Researcher: The starting design is a 70-residue minibinder: PSFREVNREIAMTPKKEIDRSFVELLREAYKEEAKTASEEVKEAIIEIIKVYVEAFPEEEREAILEEILN

Its target is a PilZ domain-containing protein from unclassified Elusimicrobiota: MNLNSADSYIPAEIKTSLDLPPLWGRLGSLSPGEAELVSHFELPRGKVIALSFQLGRSAFEEIRARIKKVLRDEDGYYNYSLVFLDPAQAELLRAAIAGTLPPSV

Predicted starting complex, target first:
């Protein structure tokens, strides 16, 4: 699922600590096991973060992900490859992603 | 608007489109949030603001940051 458009991006709240204000980014792609995230904020490879976002009518809270790769693009954004850590959360994402696609045929 | 709302709006704005219209938004949001925020939360908010200020030319950044925080 490609989300990388100004009219179709998904804002994502990025929690790195329980007691601090969240950071924000946008999801560039989303699958049940992986995501791509773009943000102004630098986060180290290997860090575990909690993502919250809305996909269609489904709200997802504190989806745990680990940062696999970090690339800084020409515009100074940080582009992250993420892997989701909780299989139960990944299954909920799979169902929600399927629900946002047009019906087959 | 609250700092959470302003933070979200700026985070979703392309860096090239972040301009001085956001400076007053950030200033008002920071001042309101700072009335009740703990010192730890204020420090975190300032670090967030510093990242957004990087969208401006290097020679303007210190002055813009001071404008937001005062």
């Amino acid at each position: 699922m490609n989300l990388n458009s100004a009219d179709s991006y998904i804002p994502a709240e990025i929690k790195t600590s329980l007691d601090l204000p969240p950071l924000w980014g946008r999801l560039g792609s989303l699958s049940p096991g992986e995501a791509e995230l773009v943000s102004h904020f630098e986060l180290p490879r290997g860090k575990v973060i909690a993502l919250s976002f809305q996909l269609g009518r489904s709200a997802f809270e504190e989806i745990r992900a680990r940062i696999k790769k970090v690339l800084r693009d020409e515009d100074g954004y940080y582009n992250y490859s993420l892997v989701f850590l909780d299989p139960a959360q990944a299954e909920l994402l799979r169902a929600a992603i399927a629900g946002t696609l047009p019906p087959s045929v | 608007p609250s700092f959470r709302e302003v933070n979200r709006e700026i985070a979703m704005t392309p860096k090239k489109e972040i301009d001085r219209s956001f400076v007053e938004l950030l200033r008002e949001a920071y001042k309101e949030e700072a009335k009740t925020a703990s010192e730890e939360v204020k420090e975190a908010i300032i670090e967030i603001i510093k990242v957004y200020v990087e969208a401006f030319p290097e020679e303007e950044r210190e002055a813009i940051l001071e404008e937001i925080l005062n």

How does the binder sit?

Modeller: The structures are computed rather than measured, as is every judgement of whether a change strengthens, weakens or preserves binding.

The binder's first helix lies across target Trp24, touching it through Arg4, Arg8, Ala11 and Met12. In the following loop, binder Lys15 reaches target His40, Gly76 and Tyr77. The third helix runs from target Leu20 and Pro21 to His40 and Phe41, with binder Ile48, Val51 and Tyr52 all against that phenylalanine.

Researcher: Will K15R let the binder engage the target more strongly?

Modeller: No, about as strongly, by prediction. In the loop, arginine gains a hydrogen bond to target His40 and avoids lysine's proximity to the like-charged target Arg72, but loses packing against Tyr77. Hydrogen bonds to target Gly76 and Tyr77 persist. The gains and loss may cancel, and the starting design remains the current lead.

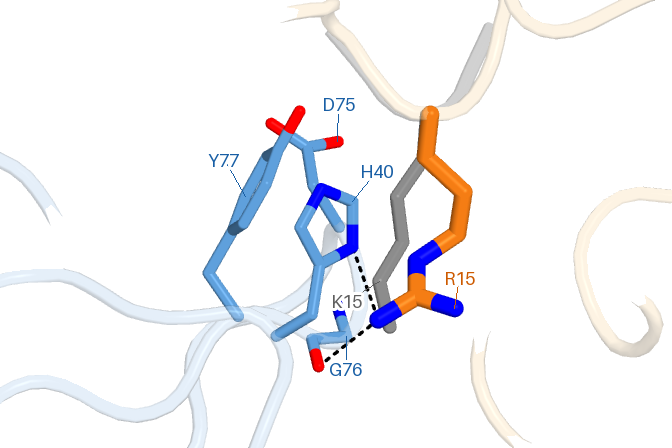
K15R beside target His40, Asp75, Gly76 and Tyr77, with the old side chain gray, the new one orange and target residues blue. Dashes in these pictures mark polar contacts in a single prediction; a bond that most other predictions lack is treated as absent in the text.

Researcher: Does the I45R variant still hold onto the target as well as before?

Modeller: No, it is predicted to hold on less well. Ile45, in the binder's third helix, only grazes target Pro21, and arginine yields no reliable placement of the binder. So small a contact hardly explains the loss; perhaps the charge disturbs the binder's own packing.

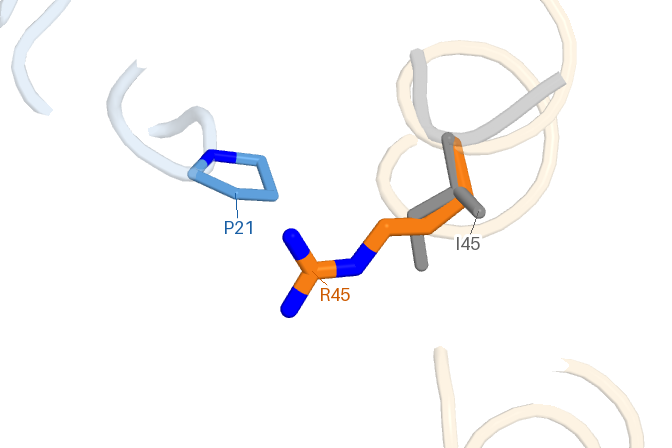
I45R beside target Pro21.

Researcher: Which binds more tightly, the E40D variant or the current lead?

Modeller: Neither; they look equivalent in the predictions. Glu40, in the binder's third helix, rests against target Leu20, which the shorter aspartate scarcely reaches. That contact seems to contribute little.

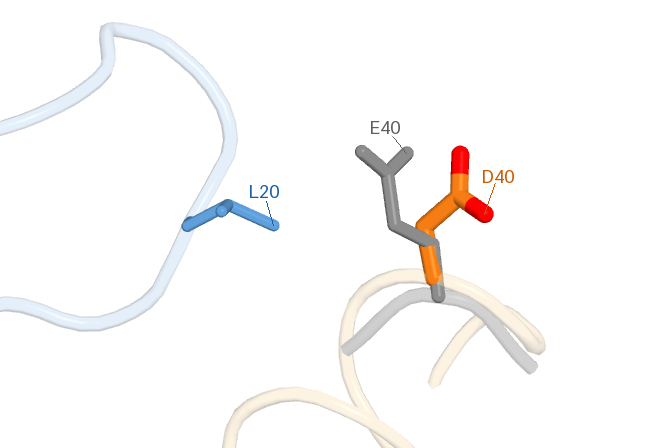
E40D beside target Leu20.

Researcher: Does I48V make the binder stick better?

Modeller: No, it makes predicted binding worse. Binder Ile48 sits against a hydrophobic patch of target Pro21, Leu23 and Phe41. With valine, the binding arrangement is uncertain. Being one carbon shorter, it probably cannot fill the patch as well.

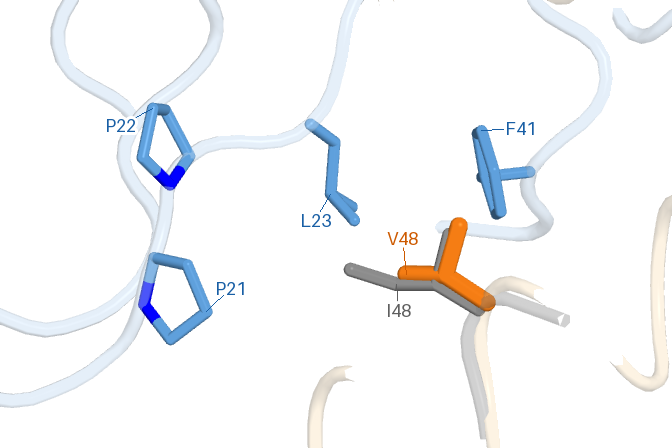
I48V among target Pro21, Pro22, Leu23 and Phe41.

Researcher: Tell me plainly whether V51S helps or harms binding.

Modeller: It harms predicted binding. Val51, further along the binder's third helix, lies against the rings of target His40 and Phe41. Serine gives no dependable complex, plausibly because a small polar side chain offers those rings too little nonpolar surface.

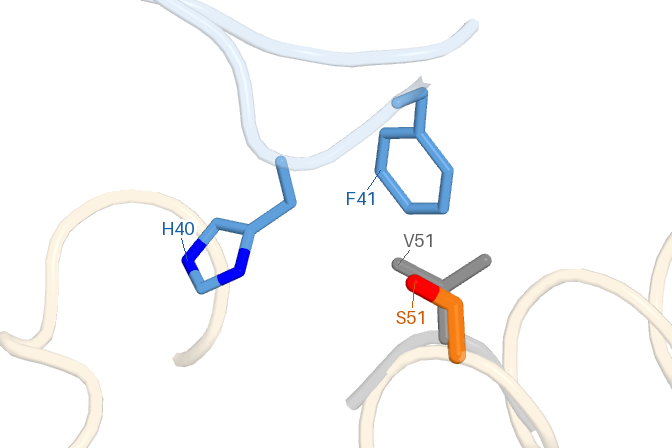
V51S beside target His40 and Phe41.

Researcher: Will K15I give a stronger grip on the target?

Modeller: No, the expected grip is about the same. Isoleucine gives up lysine's hydrogen bond to the backbone of target Gly76, but rests against His40, Gly76 and Tyr77. Its own backbone still bonds to target Tyr77, which may explain why quite different side chains work in this loop position.

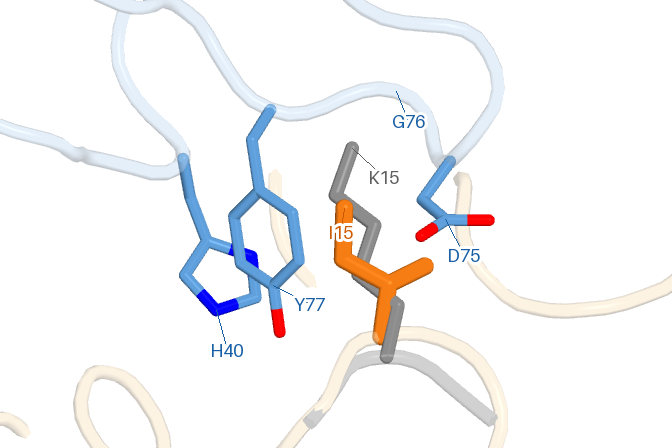
K15I near target His40, Asp75, Gly76 and Tyr77.

Researcher: Does the V51E variant hold on as well as the current lead?

Modeller: No, its modelled hold is weaker. Glutamate keeps valine's contact with target Phe41 but loses His40. A carboxylate is costly to shield from water, so it probably suits this spot less well than a compact hydrocarbon.

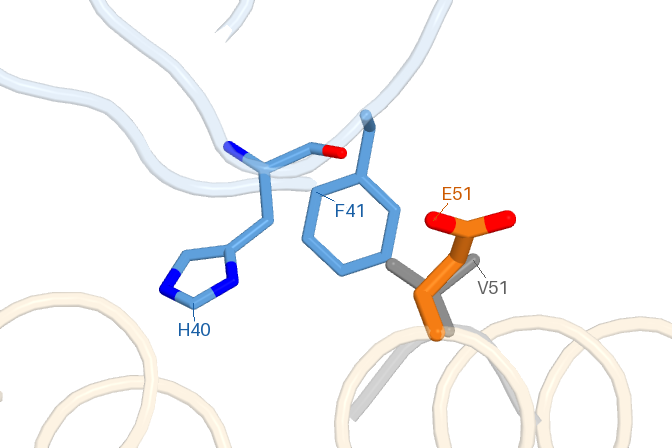
V51E next to target His40 and Phe41.

Researcher: Compare the Y52Q variant with the current lead: which binds more tightly?

Modeller: The current lead is predicted to. Tyr52, on the binder's third helix, leans on target His40 and Phe41, whereas the glutamine design cannot be placed with confidence. The broad aromatic ring likely supplies packing that a flexible amide cannot replace.

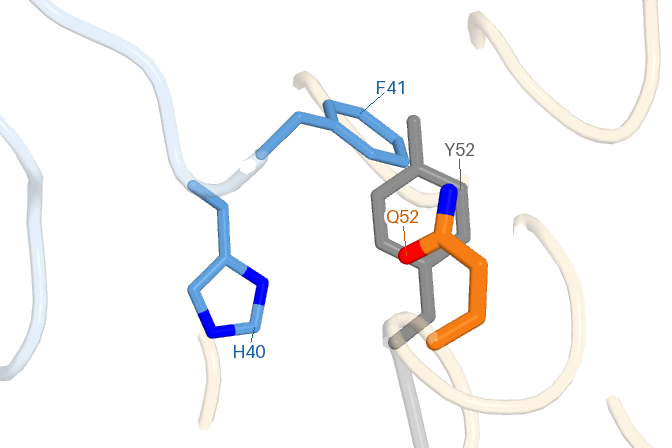
Y52Q beside target His40 and Phe41.

Researcher: Does V51Y make the binder stick better?

Modeller: No, computed binding is far worse. Valine fits against target His40 and Phe41, but tyrosine leaves no trustworthy arrangement to inspect. Its ring may be too bulky. Taken with serine and glutamate, this suggests that both size and polarity matter here.

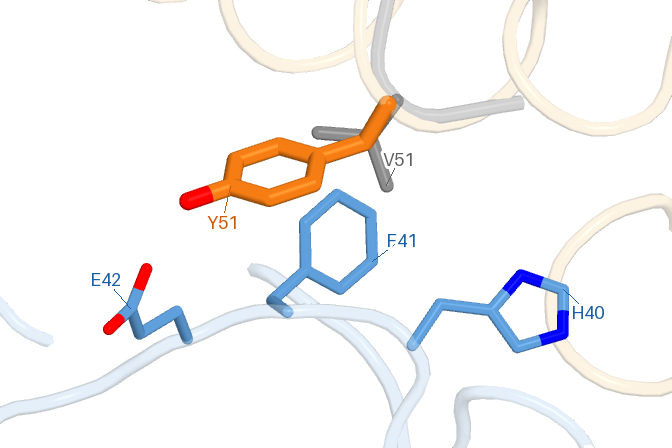
V51Y near target His40, Phe41 and Glu42.

Researcher: Does E40Y help or harm?

Modeller: Neither, really, according to the prediction. Tyrosine lies against target Leu20, as glutamate does. Trading the charge for a ring brings no new partner, so the starting design is still the current lead.

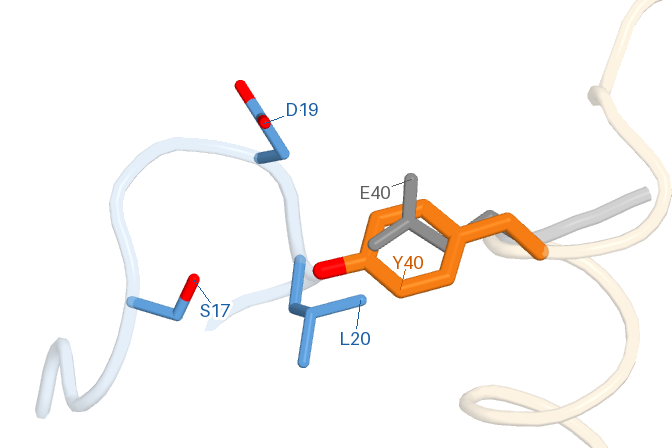
E40Y near target Ser17, Asp19 and Leu20.

Researcher: Will R4N let the binder engage more strongly?

Modeller: Yes, far more strongly in the prediction. Arg4, in the binder's first helix, forms a salt bridge with target Glu13 and touches Trp24. Asparagine loses the salt bridge, but keeps the tryptophan contact and adds a hydrogen bond to it. A short side chain bonded there may be worth more than an ion pair made by a long, flexible one. This design becomes the current lead.

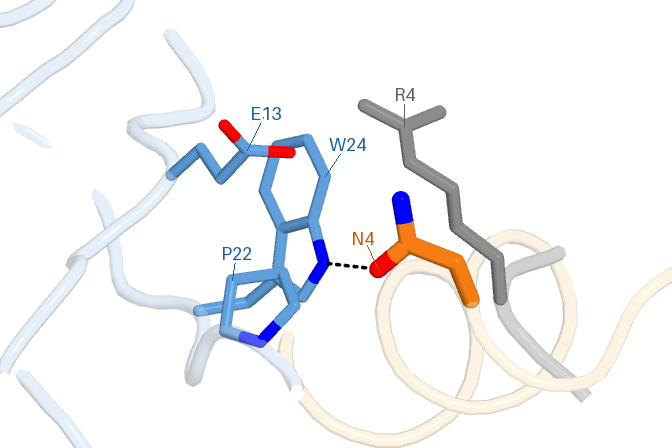
R4N with target Glu13, Pro22 and Trp24.

Researcher: With N7Q added, does the binder still hold on as well?

Modeller: Yes, and it is predicted to hold even better. Like asparagine, glutamine at this first-helix position bonds to the backbone of target Pro22 and touches Trp24. The differences lie elsewhere. Binder Ala11 gains contact with target Gly25 and switches its backbone hydrogen bond from target His40 to Arg26. Binder Thr13 gains a backbone bond to target Tyr77, while binder Met12 leaves target Trp24 and Gly25. The extra methylene may let the helix settle differently. The current lead now carries R4N/N7Q.

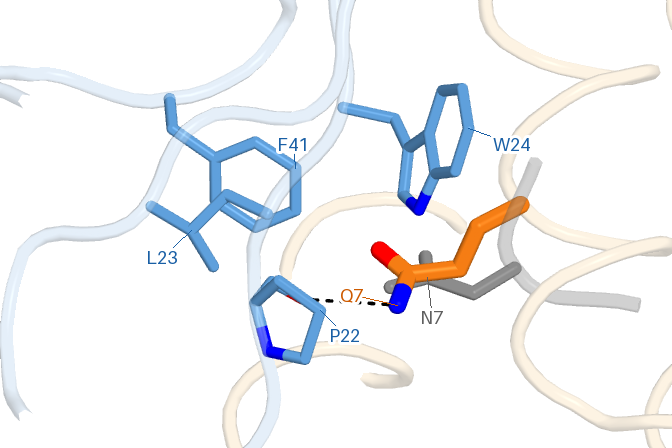
N7Q with target Pro22, Leu23, Trp24 and Phe41.

Researcher: Which binds more tightly, this current lead or its V51L variant?

Modeller: The current lead, by a wide predicted margin. Leucine retains target Phe41 but loses valine's contact with His40. Hydrophobicity alone is apparently insufficient; valine's short, branched shape seems to let it meet both rings.

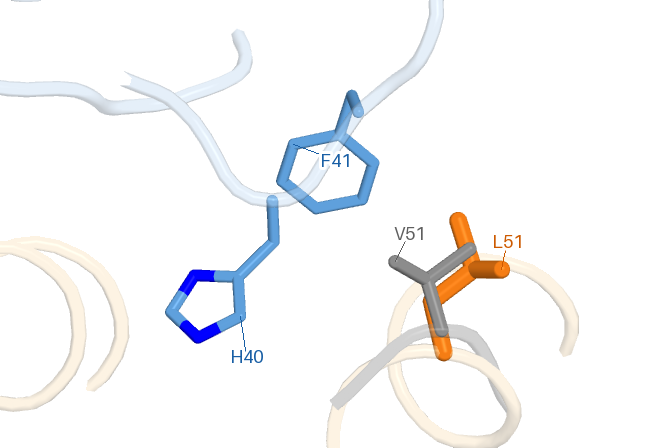
V51L beside target His40 and Phe41.

Researcher: Does R8L make the binder stick better?

Modeller: No, it makes modelled binding much worse. In the first helix, leucine touches target Pro11 and Trp24, just as arginine does. Elsewhere, binder Asn4 loses its packing against target Trp24, and binder Lys15 comes near the like-charged target Arg72. Those shifts may contribute, but the local contacts do not explain so large a loss.

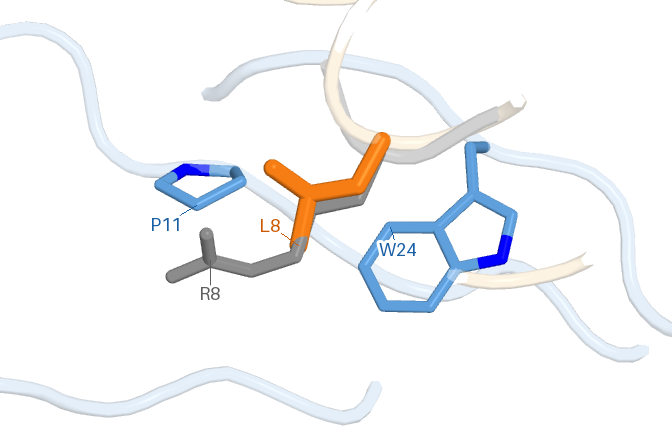
R8L beside target Pro11 and Trp24.

Researcher: Tell me plainly whether I48M helps or harms.

Modeller: Neither; expected binding stays level. Methionine meets target Leu23 and Phe41, as isoleucine does in the current lead. Given the loss with valine, hydrophobic reach seems more important here than branching. Isoleucine stays.

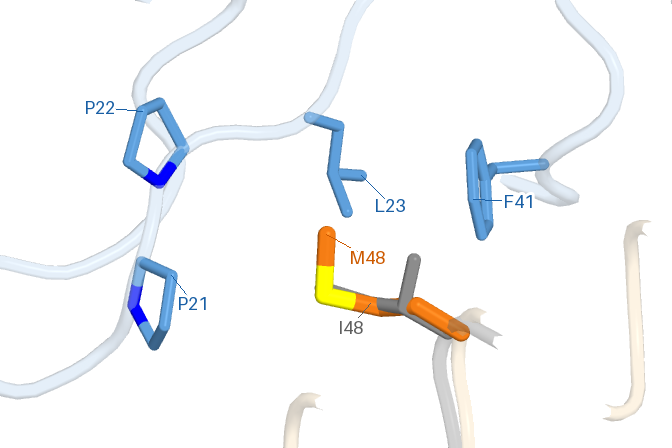
I48M among target Pro21, Pro22, Leu23 and Phe41.

Researcher: Will A11K let the binder engage more strongly?

Modeller: No, less strongly, as modelled. Ala11, in the binder's first helix, nestles against target Trp24 and Gly25, with its backbone bonded to Arg26. Lysine makes no consistent target contact, and the binder sits differently. There is probably too little room for a long, charged side chain.

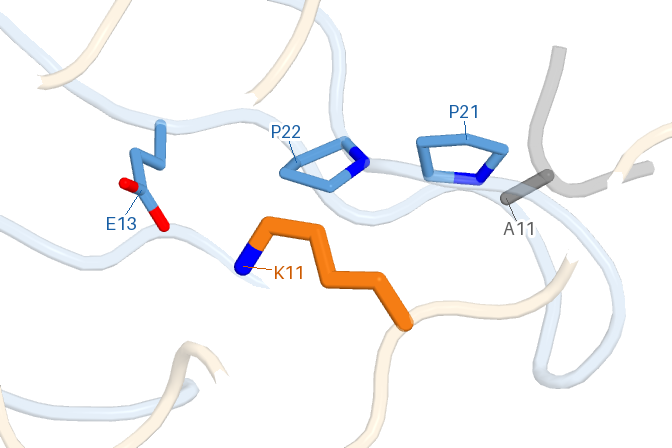
A11K with target Glu13, Pro21 and Pro22, the old binder laid onto the new pose.

Researcher: Does the E40R variant still hold on as well?

Modeller: Yes, just as well, by prediction. Arginine keeps glutamate's contact with target Leu20. Negative, aromatic and positive side chains all fare alike here, suggesting a permissive edge of the interface. The current lead keeps glutamate.

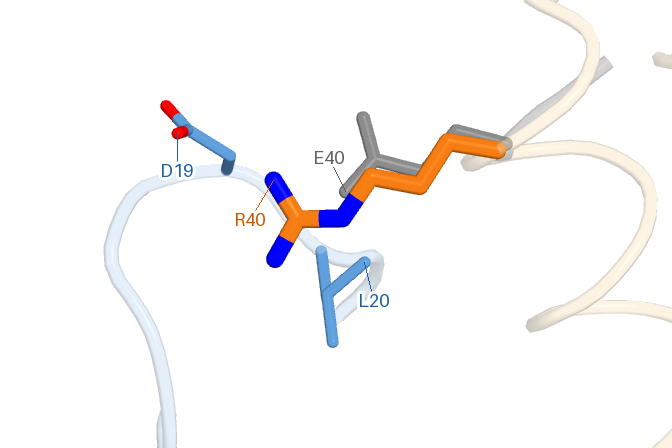
E40R near target Asp19 and Leu20.

Researcher: Between the A11E variant and the current lead, which binds more tightly?

Modeller: The current lead is predicted to bind far more tightly. Glutamate still touches target Trp24 and Gly25, and adds packing and hydrogen bonds with His40, including one to its backbone. However, alanine's backbone bond to target Arg26 disappears, as do the bonds from binder Gln7 to target Pro22 and binder Thr13 to target Tyr77. As with lysine, a larger, charged residue seems to unseat the helix.

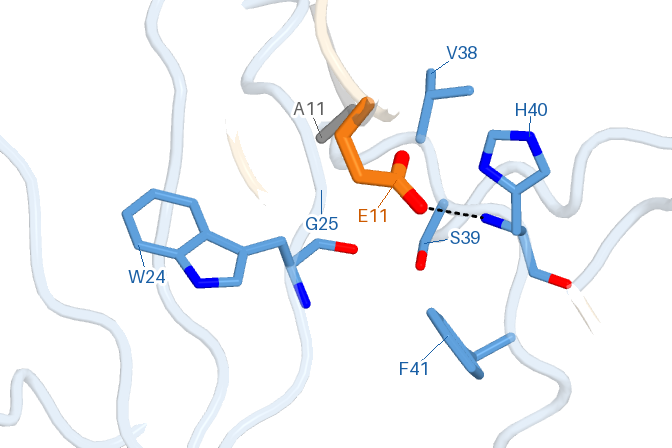
A11E among target Trp24, Gly25, Val38, Ser39, His40 and Phe41.

Researcher: Which design is best overall?

Modeller: R4N/N7Q, with a confidently modelled interface and far better predicted binding than the start: PSFNEVQREIAMTPKKEIDRSFVELLREAYKEEAKTASEEVKEAIIEIIKVYVEAFPEEEREAILEEILN

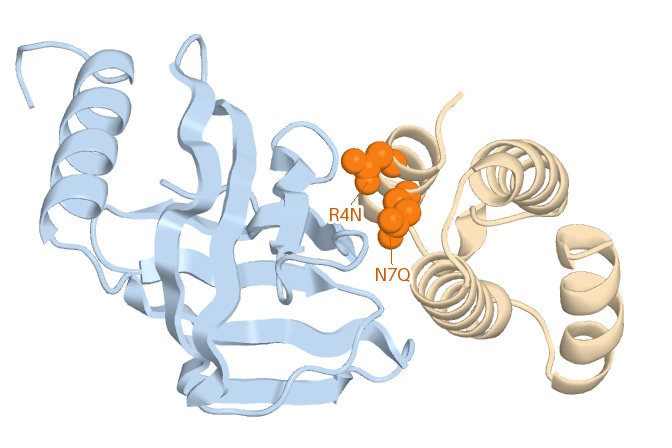
The whole final complex, with the target pale blue, the binder pale orange and the R4N/N7Q side chains as orange spheres.

Researcher: What does this target want from a binder?

Modeller: The predictions favor a close fit in two regions. Around target Trp24, they favor neutral amides on the binder's first helix: Asn4 bonding to the tryptophan and Gln7 to the backbone of target Pro22. They also prefer arginine to leucine at binder position 8, and a small alanine at 11. Binder Met12 adds packing against target Tyr9, Pro11 and Arg26, though no design tests it.

Around target Phe41, they favor well-sized hydrophobic side chains on the third helix: isoleucine or methionine at 48, compact valine at 51 and aromatic tyrosine at 52, the latter two also meeting target His40. Binder position 40 tolerates varied chemistry, as does 15, in a loop whose backbone bonds to target Tyr77.

The predictions argue against long, charged residues at binder position 11, arginine at 45, shortening 48, making 51 larger or polar, and removing the ring at 52.